# Side chains at the interface of a minibinder and a hemerythrin domain

The target was a hemerythrin domain-containing protein from Ferrovibrio sp. The site lay mainly on its helices, where a nonpolar strip ran alongside several charged side chains and a loop supplied a tryptophan. The binder was an 81-residue minibinder with three helices.

Target sequence: MEFTAMSVFKLPAAAEFGLDAIDTEHREIADSINACVEMAAKVTTRLDLMLFHDLRQKMADHFLHEETIMQQAGFPWLSEHQAHHQKILVRLAALVTQCGDKGGIELVDLAAMFESLIDDVLRADLAFKTFLYEKNLLR

Starting binder sequence: NERIEAIKFLFEQMVIIRVKLGRKPGESDEEFRKRLREYYEAKAKDIIADIKRKFPKLSEEFYEELEKELKKVIDKVLSQI

A model of the two together, with the target as the first chain:
């Protein structure tokens, strides 16, 4: 019976497994950002801080998971992406401070912040997936 | 192509956010659409330039497909303005 052999023959594929999970995390982050945008369009008060707390946690968890996969795959630009990830977390913290100091957030500043966050995630993901394809670790 | 699909998704969310939150006071639909198109077409090229710097030996077909797909995203989202 070859069932066990088929299920044991994992592809070289910690990266593929991790990439499916990473893709799911990207969708969850995008959903969270869209929820923040919907609420920010309606509310400029304490609720904005709660939305950003949830997003910050999702981003921190995602970065740790992504960095682990990058390390396992030997990604040459891991340190560069870790530095970008720290900048993103600093930007999220700064937004919370801005909201507290001004009693609200300007929508254009919020849009620019979210764009910067997504842009950094997008560039890291593009470079990492390109590295994996170049090394024949993705199909 | 799966290596491009996640990028398309994230890029789309970026454009959507700016459509929802980024209109200037008094800006018409057409002015807004034009400004965002110019901005995001430039951003797509910058993203591609960044990856080309890191992987210069990857095929031009890959970069052409990526740019084409990102332009489709821009067209799709901005048509909703």
């Amino acid at each position: 019976m070859e069932f066990t052999a088929m299920s044991v023959f994992k592809l070289p594929a910690a990266a593929e497994f991790g990439l499916d999970a990473i893709d799911t995390e990207h969708r969850e982050i995008a959903d969270s950002i869209n929820a923040c945008v919907e609420m920010a369009a309606k509310v400029t008060t304490r609720l904005d801080l709660m939305l950003f707390h949830d997003l910050r946690q999702k981003m921190a968890d995602h970065f740790l998971h992504e960095e682990t996969i990058m390390q396992q795959a030997g990604f040459p630009w891991l340190s560069e992406h870790q530095a970008h990830h720290q900048k993103i977390l600093v930007r999220l913290a700064a937004l919370v401070t801005q909201c507290g100091d001004k009693g609200g957030i300007e929508l254009v500043d919020l849009a620019a912040m979210f764009e910067s966050l997504i842009d950094d995630v997008l560039r890291a993901d593009l470079a990492f997936k390109t590295f994996l394809y170049e090394k024949n670790l993705l199909r | 192509n799966e290596r491009i699909e996640a990028i398309k998704f994230l890029f789309e969310q970026m454009v959507i956010i700016r459509v929802k939150l980024g209109r200037k006071p008094g800006e018409s639909d057409e002015e807004f659409r034009k400004r965002l198109r110019e901005y995001y077409e430039a951003k797509a090229k910058d993203i591609i330039a960044d990856i080309k710097r890191k992987f210069p030996k990857l095929s031009e077909e890959f970069y052409e497909e990526l740019e084409k797909e990102l332009k489709k995203v821009i067209d799709k989202v901005l048509s909703q303005i």

All structures and binding outcomes described here were predicted by computer, not measured. Each mutant was built from the best design so far and ranked against it.

## The nonpolar strip and its two ends

The first mutant changed the binder's leucine 21 to valine and lysine 54 to aspartate, and it ranked far lower. Leu21 had rested against target Val37 and Ala111; the shorter valine kept Ala111 but traded Val37 for Leu107. Lys54 had lain against target Trp77 and formed a salt bridge with Glu80. Aspartate, short and negatively charged like Glu80, did neither, and the binder shifted.

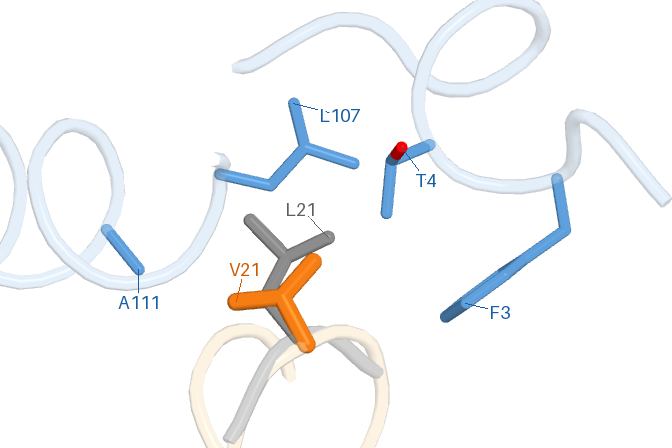
Leucine 21 to valine near target Leu107 and Ala111, with the old binder overlaid on the new pose, the old side chain gray, the new one orange and target residues blue. Dashes in these pictures mark polar contacts in a single prediction; only those that persist from model to model count as bonds in the text.

Changing asparagine 1 to phenylalanine and lysine 54 to glycine also ranked far lower. Binder position 1 had no lasting contact in either form. Glycine, lacking a side chain, gave up the bridge to target Glu80 and only grazed Trp77 and Ala127, and the binder moved again. Glycine also tends to destabilize helices, which may have added to the cost.

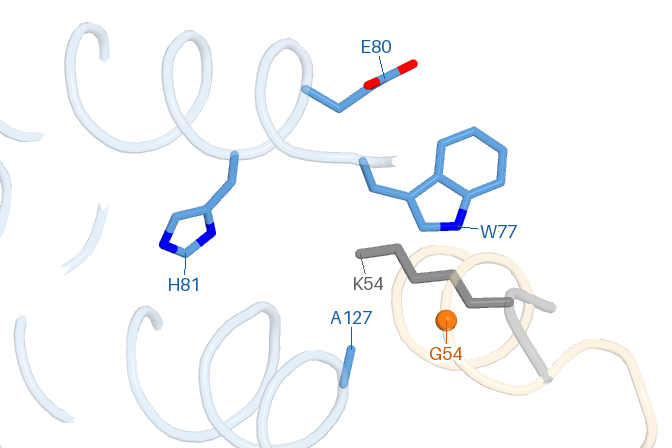
Lysine 54 to glycine, with target Trp77, Glu80, His81 and Ala127.

The substitutions phenylalanine 11 to isoleucine and methionine 14 to phenylalanine put the mutant far lower in the ranking. Isoleucine hardly reached target Leu122, which Phe11 had covered. At binder position 14, the ring kept methionine's contacts with target Glu115 and Ile118 but lost Asp119, while binder Tyr39 lost its hydrogen bond to Glu115. Both substitutions were nonpolar, so shape was the likely problem.

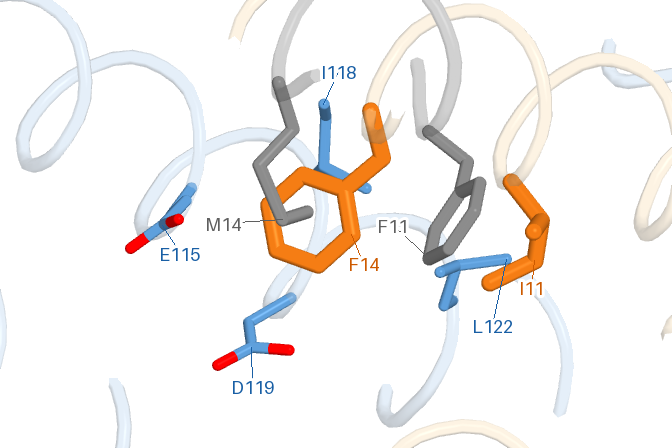
Phenylalanine 11 to isoleucine and methionine 14 to phenylalanine, with target Glu115, Ile118, Asp119 and Leu122.

With isoleucine 51 changed to methionine and lysine 54 to tyrosine, the design ranked lower. Ile51 had fitted against target Leu126 and Thr130, whereas the more flexible methionine found no stable partner. Tyrosine lay against target Trp77 and Ala127 but had no charge to offer Glu80.

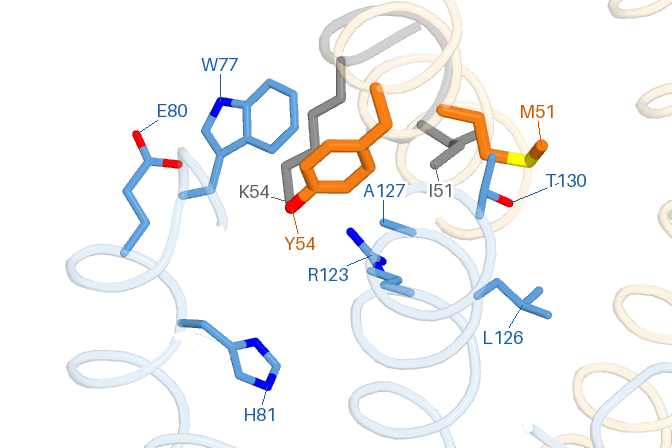
Isoleucine 51 to methionine and lysine 54 to tyrosine, with target Trp77, Glu80, Leu126 and Thr130.

## Around target Glu115 and the edges of the site

A mutant pairing tyrosine 39 to histidine with tyrosine 40 to phenylalanine ranked higher. Both tyrosines had pressed against target Glu115 and hydrogen-bonded to it. His39 preserved both roles, while Phe40, without a hydroxyl, kept only the packing. Elsewhere, binder Arg3 gained a hydrogen bond to target Thr130, and binder Arg18 settled against Glu115. Two hydrogen bonds from these rings were apparently unnecessary, though neither substitution could be credited alone. Both were carried forward.

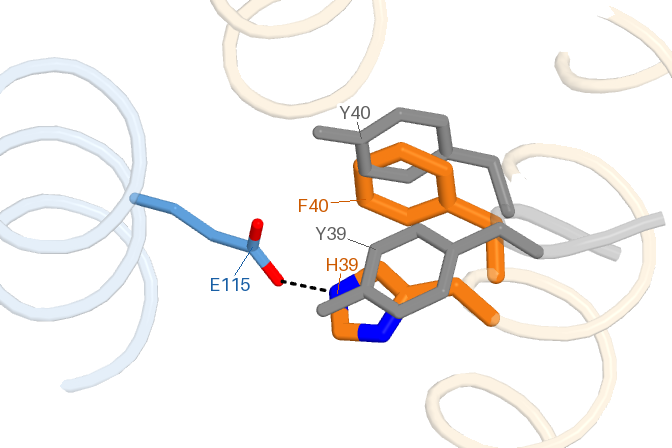
Tyrosine 39 to histidine and tyrosine 40 to phenylalanine, with target Glu115.

Isoleucine 16 to threonine, together with phenylalanine 55 to tyrosine, left the rank about the same. Binder position 16 stayed clear of the target. Phe55, in a loop, had nestled among target Trp77, Ala127, Thr130, Phe131 and Glu134. Tyrosine hydrogen-bonded to Thr130 and the backbone of Leu126 and Ala127, but left Trp77, Phe131 and Glu134. The polar gains may have just offset the lost packing, and neither substitution was kept.

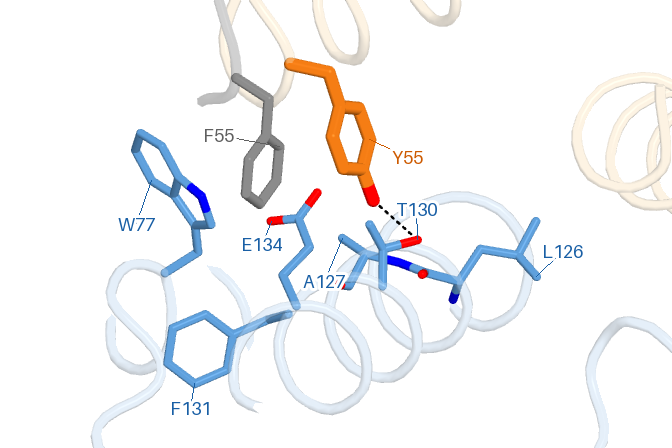
Phenylalanine 55 to tyrosine, with target Trp77, Leu126, Ala127, Thr130, Phe131 and Glu134.

The next mutant, lysine 20 to phenylalanine plus phenylalanine 62 to tyrosine, ranked roughly level with the best design so far. Phe20 reached target Val37, where lysine had made no consistent contact, while Tyr62 lost a faint touch on target Leu126. Binder Ile7 and Phe11 also came away from target Leu126 and Leu122, respectively, perhaps cancelling the gain. This pair was also left behind.

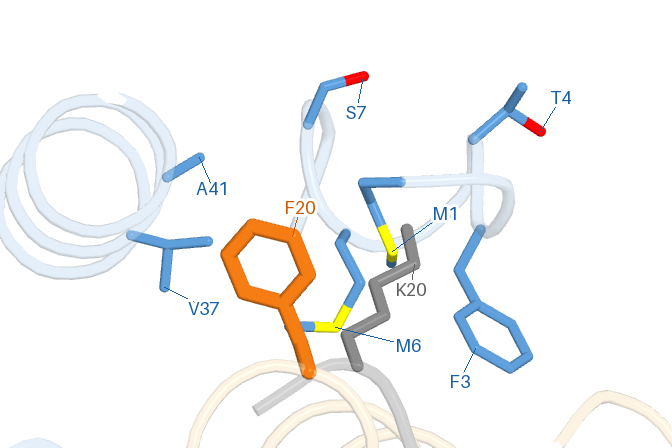
Lysine 20 to phenylalanine, with target residues including Val37 and Ala41.

Replacing phenylalanine 40 with lysine and phenylalanine 62 with serine ranked far lower. Phe40 had leaned on target Glu115, and Phe62 had brushed Leu126. No reliable bound arrangement emerged for the mutant, so its contacts could not be read. A lysine near a glutamate looks attractive, but removing two large rings may have undermined the binder's own core.

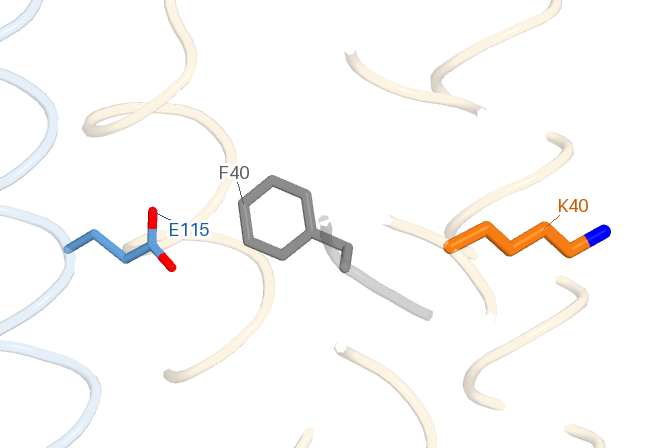
Phenylalanine 40 to lysine beside target Glu115, with the mutant overlaid on the earlier design's pose.

Isoleucine 16 to threonine came up again, now with arginine 18 to glutamine, and the mutant ranked higher. Thr16 still made no lasting contact. Arg18 had touched target Ala111, Ala112 and Glu115, forming a salt bridge with the last; glutamine made just a hydrogen bond to Glu115. Meanwhile, binder Leu21 gained target Leu110, and binder Leu58 gained Glu134. Since binder Lys43 already paired with Glu115, a smaller, neutral partner may have been enough. Both substitutions joined the best design so far.

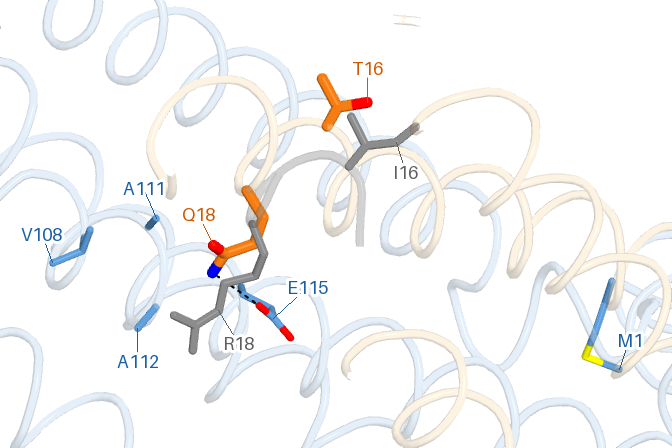
Arginine 18 to glutamine and isoleucine 16 to threonine, with target Val108, Ala111, Ala112 and Glu115.

## The binder's second helix and the loop after it

The combination of lysine 54 to arginine and phenylalanine 55 to tyrosine ranked lower. Arginine preserved both the contact with target Trp77 and the bridge to Glu80. Tyrosine hydrogen-bonded to the backbone of target Ala127 but lost Trp77, Phe131 and Glu134. The binder shifted, and its Arg3 let go of target Lys129, Thr130 and Tyr133. Keeping the positive charge was not sufficient here.

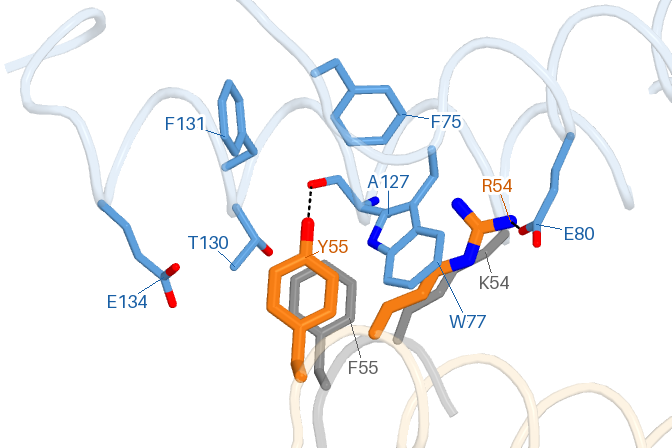
Lysine 54 to arginine and phenylalanine 55 to tyrosine, with target Trp77, Glu80, Ala127, Thr130 and Phe131.

A lower rank also followed aspartate 46 to leucine with arginine 53 to tyrosine. In the best design so far, Asp46 formed a salt bridge with target Arg123, and Arg53 formed one with target Glu80. Leucine scarcely met Arg123, and tyrosine had no regular partner. Two charge pairs had gone with little packing in return, a plausible reason for the drop.

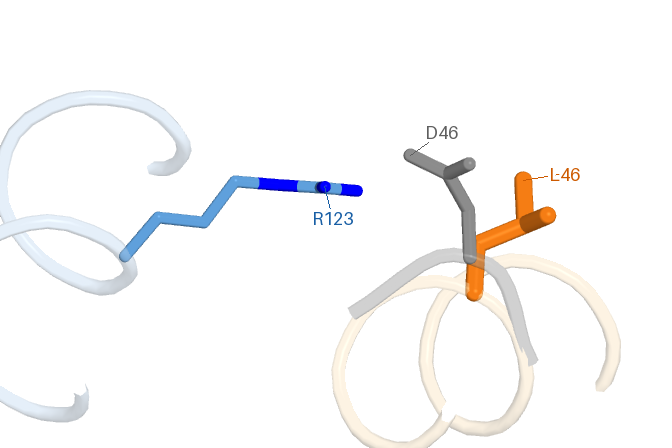
Aspartate 46 to leucine, with target Arg123.

When lysine 54 went to valine and phenylalanine 55 to isoleucine, the mutant ranked lower. Valine touched target Trp77 and Ala127 but could not pair with Glu80. Isoleucine retained only Thr130 from the ring's broad set of target neighbors, suggesting that nonpolar character could not replace a wide, flat surface. Binder Arg3 again lost its hold.

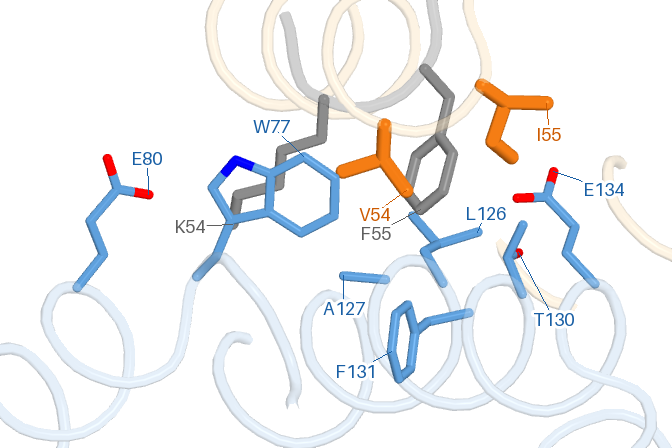
Lysine 54 to valine and phenylalanine 55 to isoleucine, with target Trp77, Glu80, Ala127, Thr130 and Phe131.

Lysine 54 to valine with phenylalanine 55 to tyrosine ranked lower as well. The binder moved, taking Val54 away from target Trp77 and Glu80 and onto Leu126, Ala127 and Thr130. Tyr55 touched Leu126 and hydrogen-bonded to Thr130, but restoring a ring did not restore the contacts with Trp77 and Phe131. A new salt bridge from binder Asp50 to target Arg123 did not make up the difference.

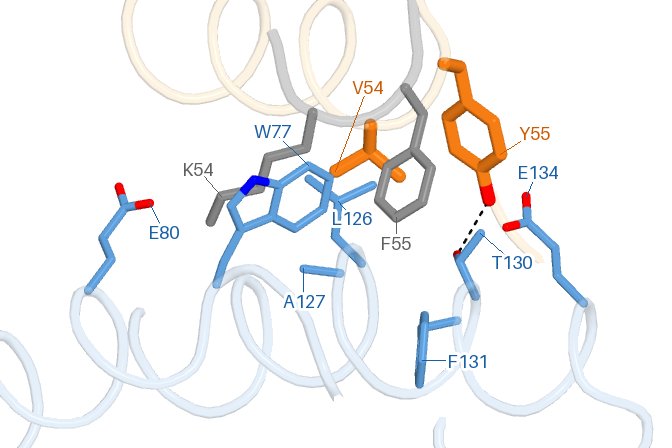
Lysine 54 to valine and phenylalanine 55 to tyrosine, with target Trp77, Glu80, Leu126, Ala127 and Thr130.

## Along the binder's first and second helices

The mutant carrying isoleucine 7 to valine and lysine 24 to histidine ranked higher. Valine, one carbon smaller, kept isoleucine's contacts with target Leu122 and Leu126. His24, in a loop, lightly touched target Val108, where lysine had had no steady partner. These small differences did not explain the improvement. Both substitutions were carried forward.

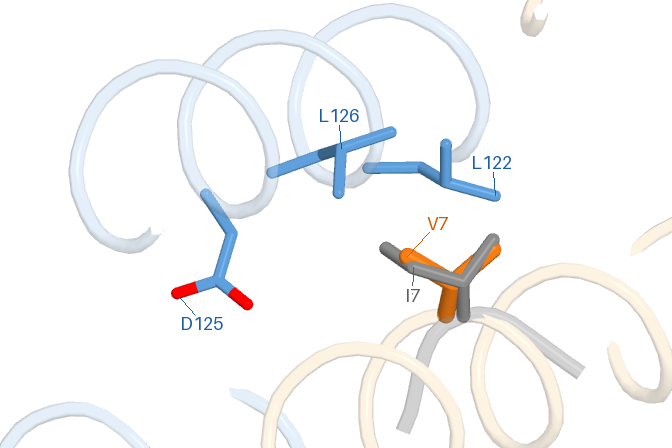
Isoleucine 7 to valine, with target Leu122, Asp125 and Leu126.

Phenylalanine 40 to isoleucine plus aspartate 46 to arginine ranked far lower. Isoleucine kept only a trace of the ring's contact with target Glu115. Arginine reversed the charge facing target Arg123, so the salt bridge vanished and no contact replaced it. Binder Asp50 paired with Arg123 instead, while binder Leu10 lost target Ile118. Poorer packing and like-charge repulsion could each have contributed.

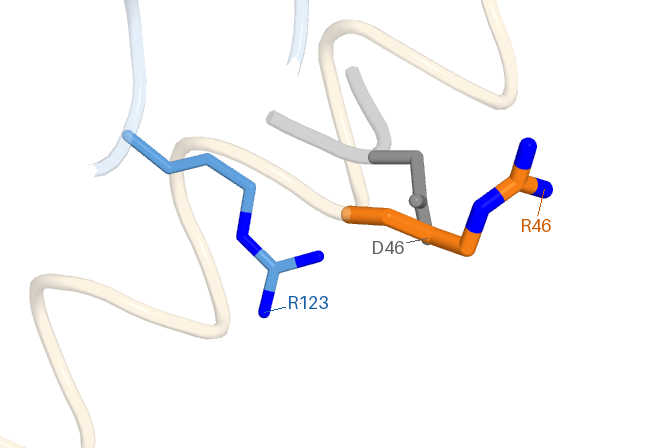
Aspartate 46 to arginine, with target Arg123.

Changing phenylalanine 9 to methionine and aspartate 46 to glutamine sent the rank far lower. Phe9 had come to lie against target Arg27 and Ala30, and methionine held neither. Glutamine, polar but uncharged, hardly touched target Arg123. Like leucine and arginine before it, it could not form aspartate's salt bridge, which suggested that the negative charge mattered.

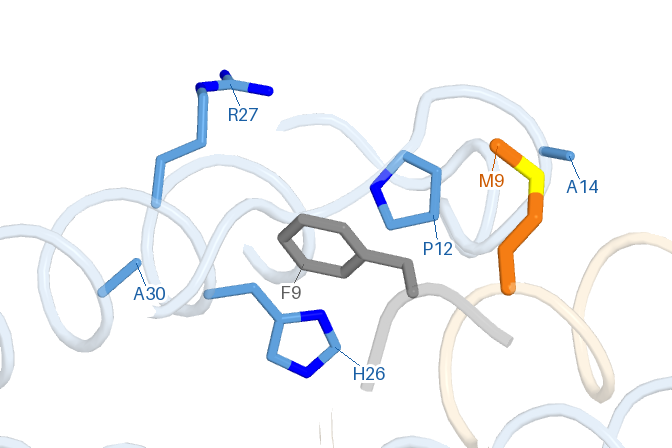
Phenylalanine 9 to methionine, with target His26, Arg27 and Ala30.

With glutamate 2 to leucine and arginine 3 to histidine, the mutant ranked far lower. Binder position 2 had no stable contact before or after. Arg3 had stretched along target Lys129, Thr130 and Tyr133 and hydrogen-bonded to Thr130, whereas the shorter histidine kept only Lys129. Reach therefore seemed important at this end of the helix.

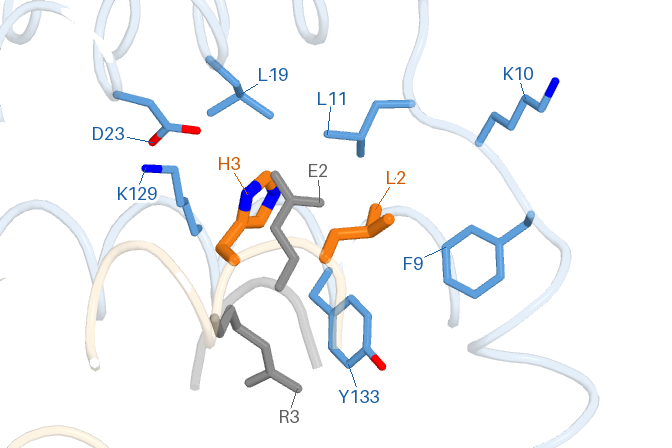
Arginine 3 to histidine and glutamate 2 to leucine, with target residues including Lys129 and Tyr133.

Lysine 54 to tyrosine alongside phenylalanine 55 to tyrosine ranked far lower. Tyr54 lay against target Trp77, Leu126 and Ala127 without the bridge to Glu80. Tyr55 kept only target Thr130, adding a hydrogen bond to it. The binder shifted, and its Arg3 lost target Lys129 and Tyr133, so the extra aromatic bulk may have disturbed the fit more widely.

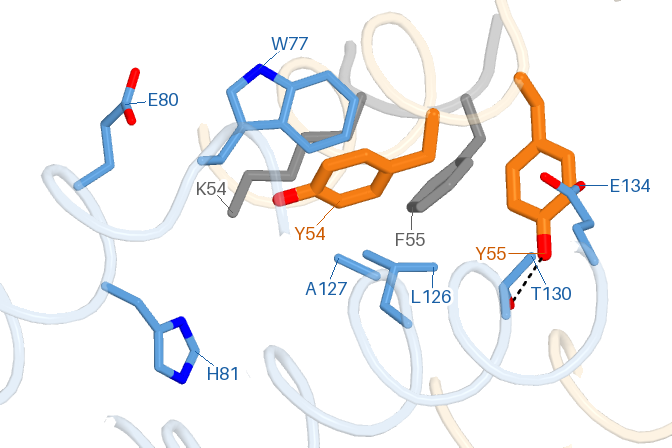
Lysine 54 to tyrosine and phenylalanine 55 to tyrosine, with target Trp77, Glu80, Leu126, Ala127 and Thr130.

A mutant with phenylalanine 9 to serine and leucine 66 to glutamine ranked far lower. As the binder moved, the small serine touched target Pro12 in place of Arg27 and Ala30. Leu66 had only skimmed target Leu126, and glutamine lost even that; a polar residue there may also have loosened the binder's core. Binder Phe11 lost target Leu122 too.

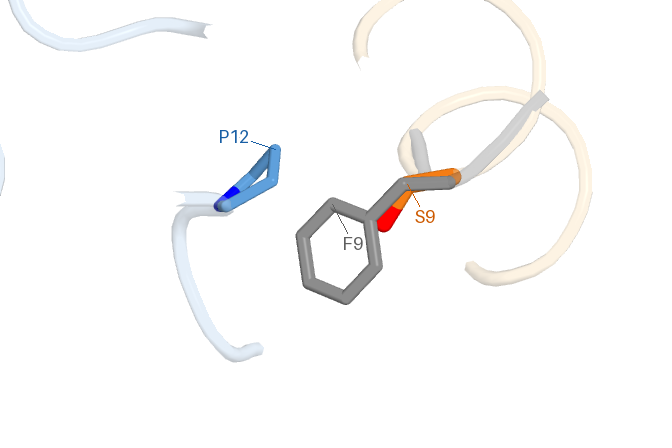
Phenylalanine 9 to serine near target Pro12, with the old binder overlaid on the new pose.

## What the target wanted from a binder

The best design overall carried isoleucine 7 to valine, isoleucine 16 to threonine, arginine 18 to glutamine, lysine 24 to histidine, tyrosine 39 to histidine and tyrosine 40 to phenylalanine. It ranked far higher than the starting design, and its interface was predicted with confidence.

Final binder sequence: NERIEAVKFLFEQMVTIQVKLGRHPGESDEEFRKRLREHFEAKAKDIIADIKRKFPKLSEEFYEELEKELKKVIDKVLSQI

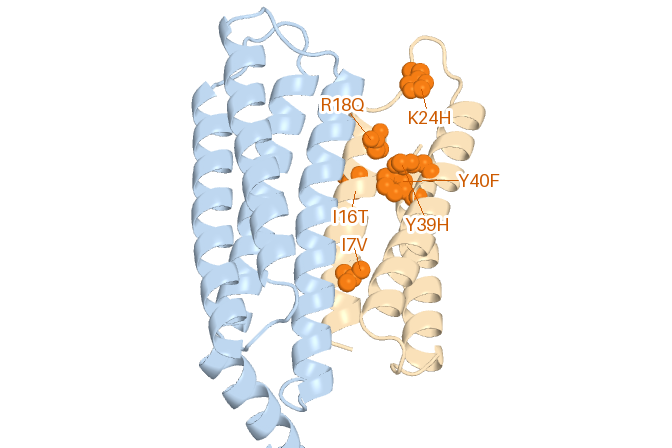
The whole final complex, with the target pale blue, the binder pale orange and the side chains that differ from the start as orange spheres.

The predictions favored well-fitted nonpolar side chains through the middle of the site. Binder Val7, Leu10, Phe11, Met14, Ile47 and Ile51 covered the strip formed by target Ile118, Val121, Leu122 and Leu126, while binder Ile17 and Leu21 extended the cover around target Ala111. Phenylalanine was favored at binder position 9, against target Arg27 and Ala30, and at 55, against target Trp77 and Phe131.

Around target Glu115, the favored binder arrangement combined hydrogen bonds from Gln18 and His39, a ring at 40 and a positive charge from Lys43, which also paired with target Asp119. Toward the edges, the predictions favored binder Asp46 opposite target Arg123, binder Lys54 beside target Trp77 and Glu80, and the long binder Arg3 reaching target Thr130 and Tyr133.

Because substitutions came in pairs, these preferences remained inferences. The predictions argued against removing or reversing the charge at binder position 46 or 54, shortening Arg3, reshaping Phe11 and Met14 together, or giving up the ring at 9, 40 or 55. They also gave no reason to trade the broad packing of Phe55 for extra hydrogen bonds.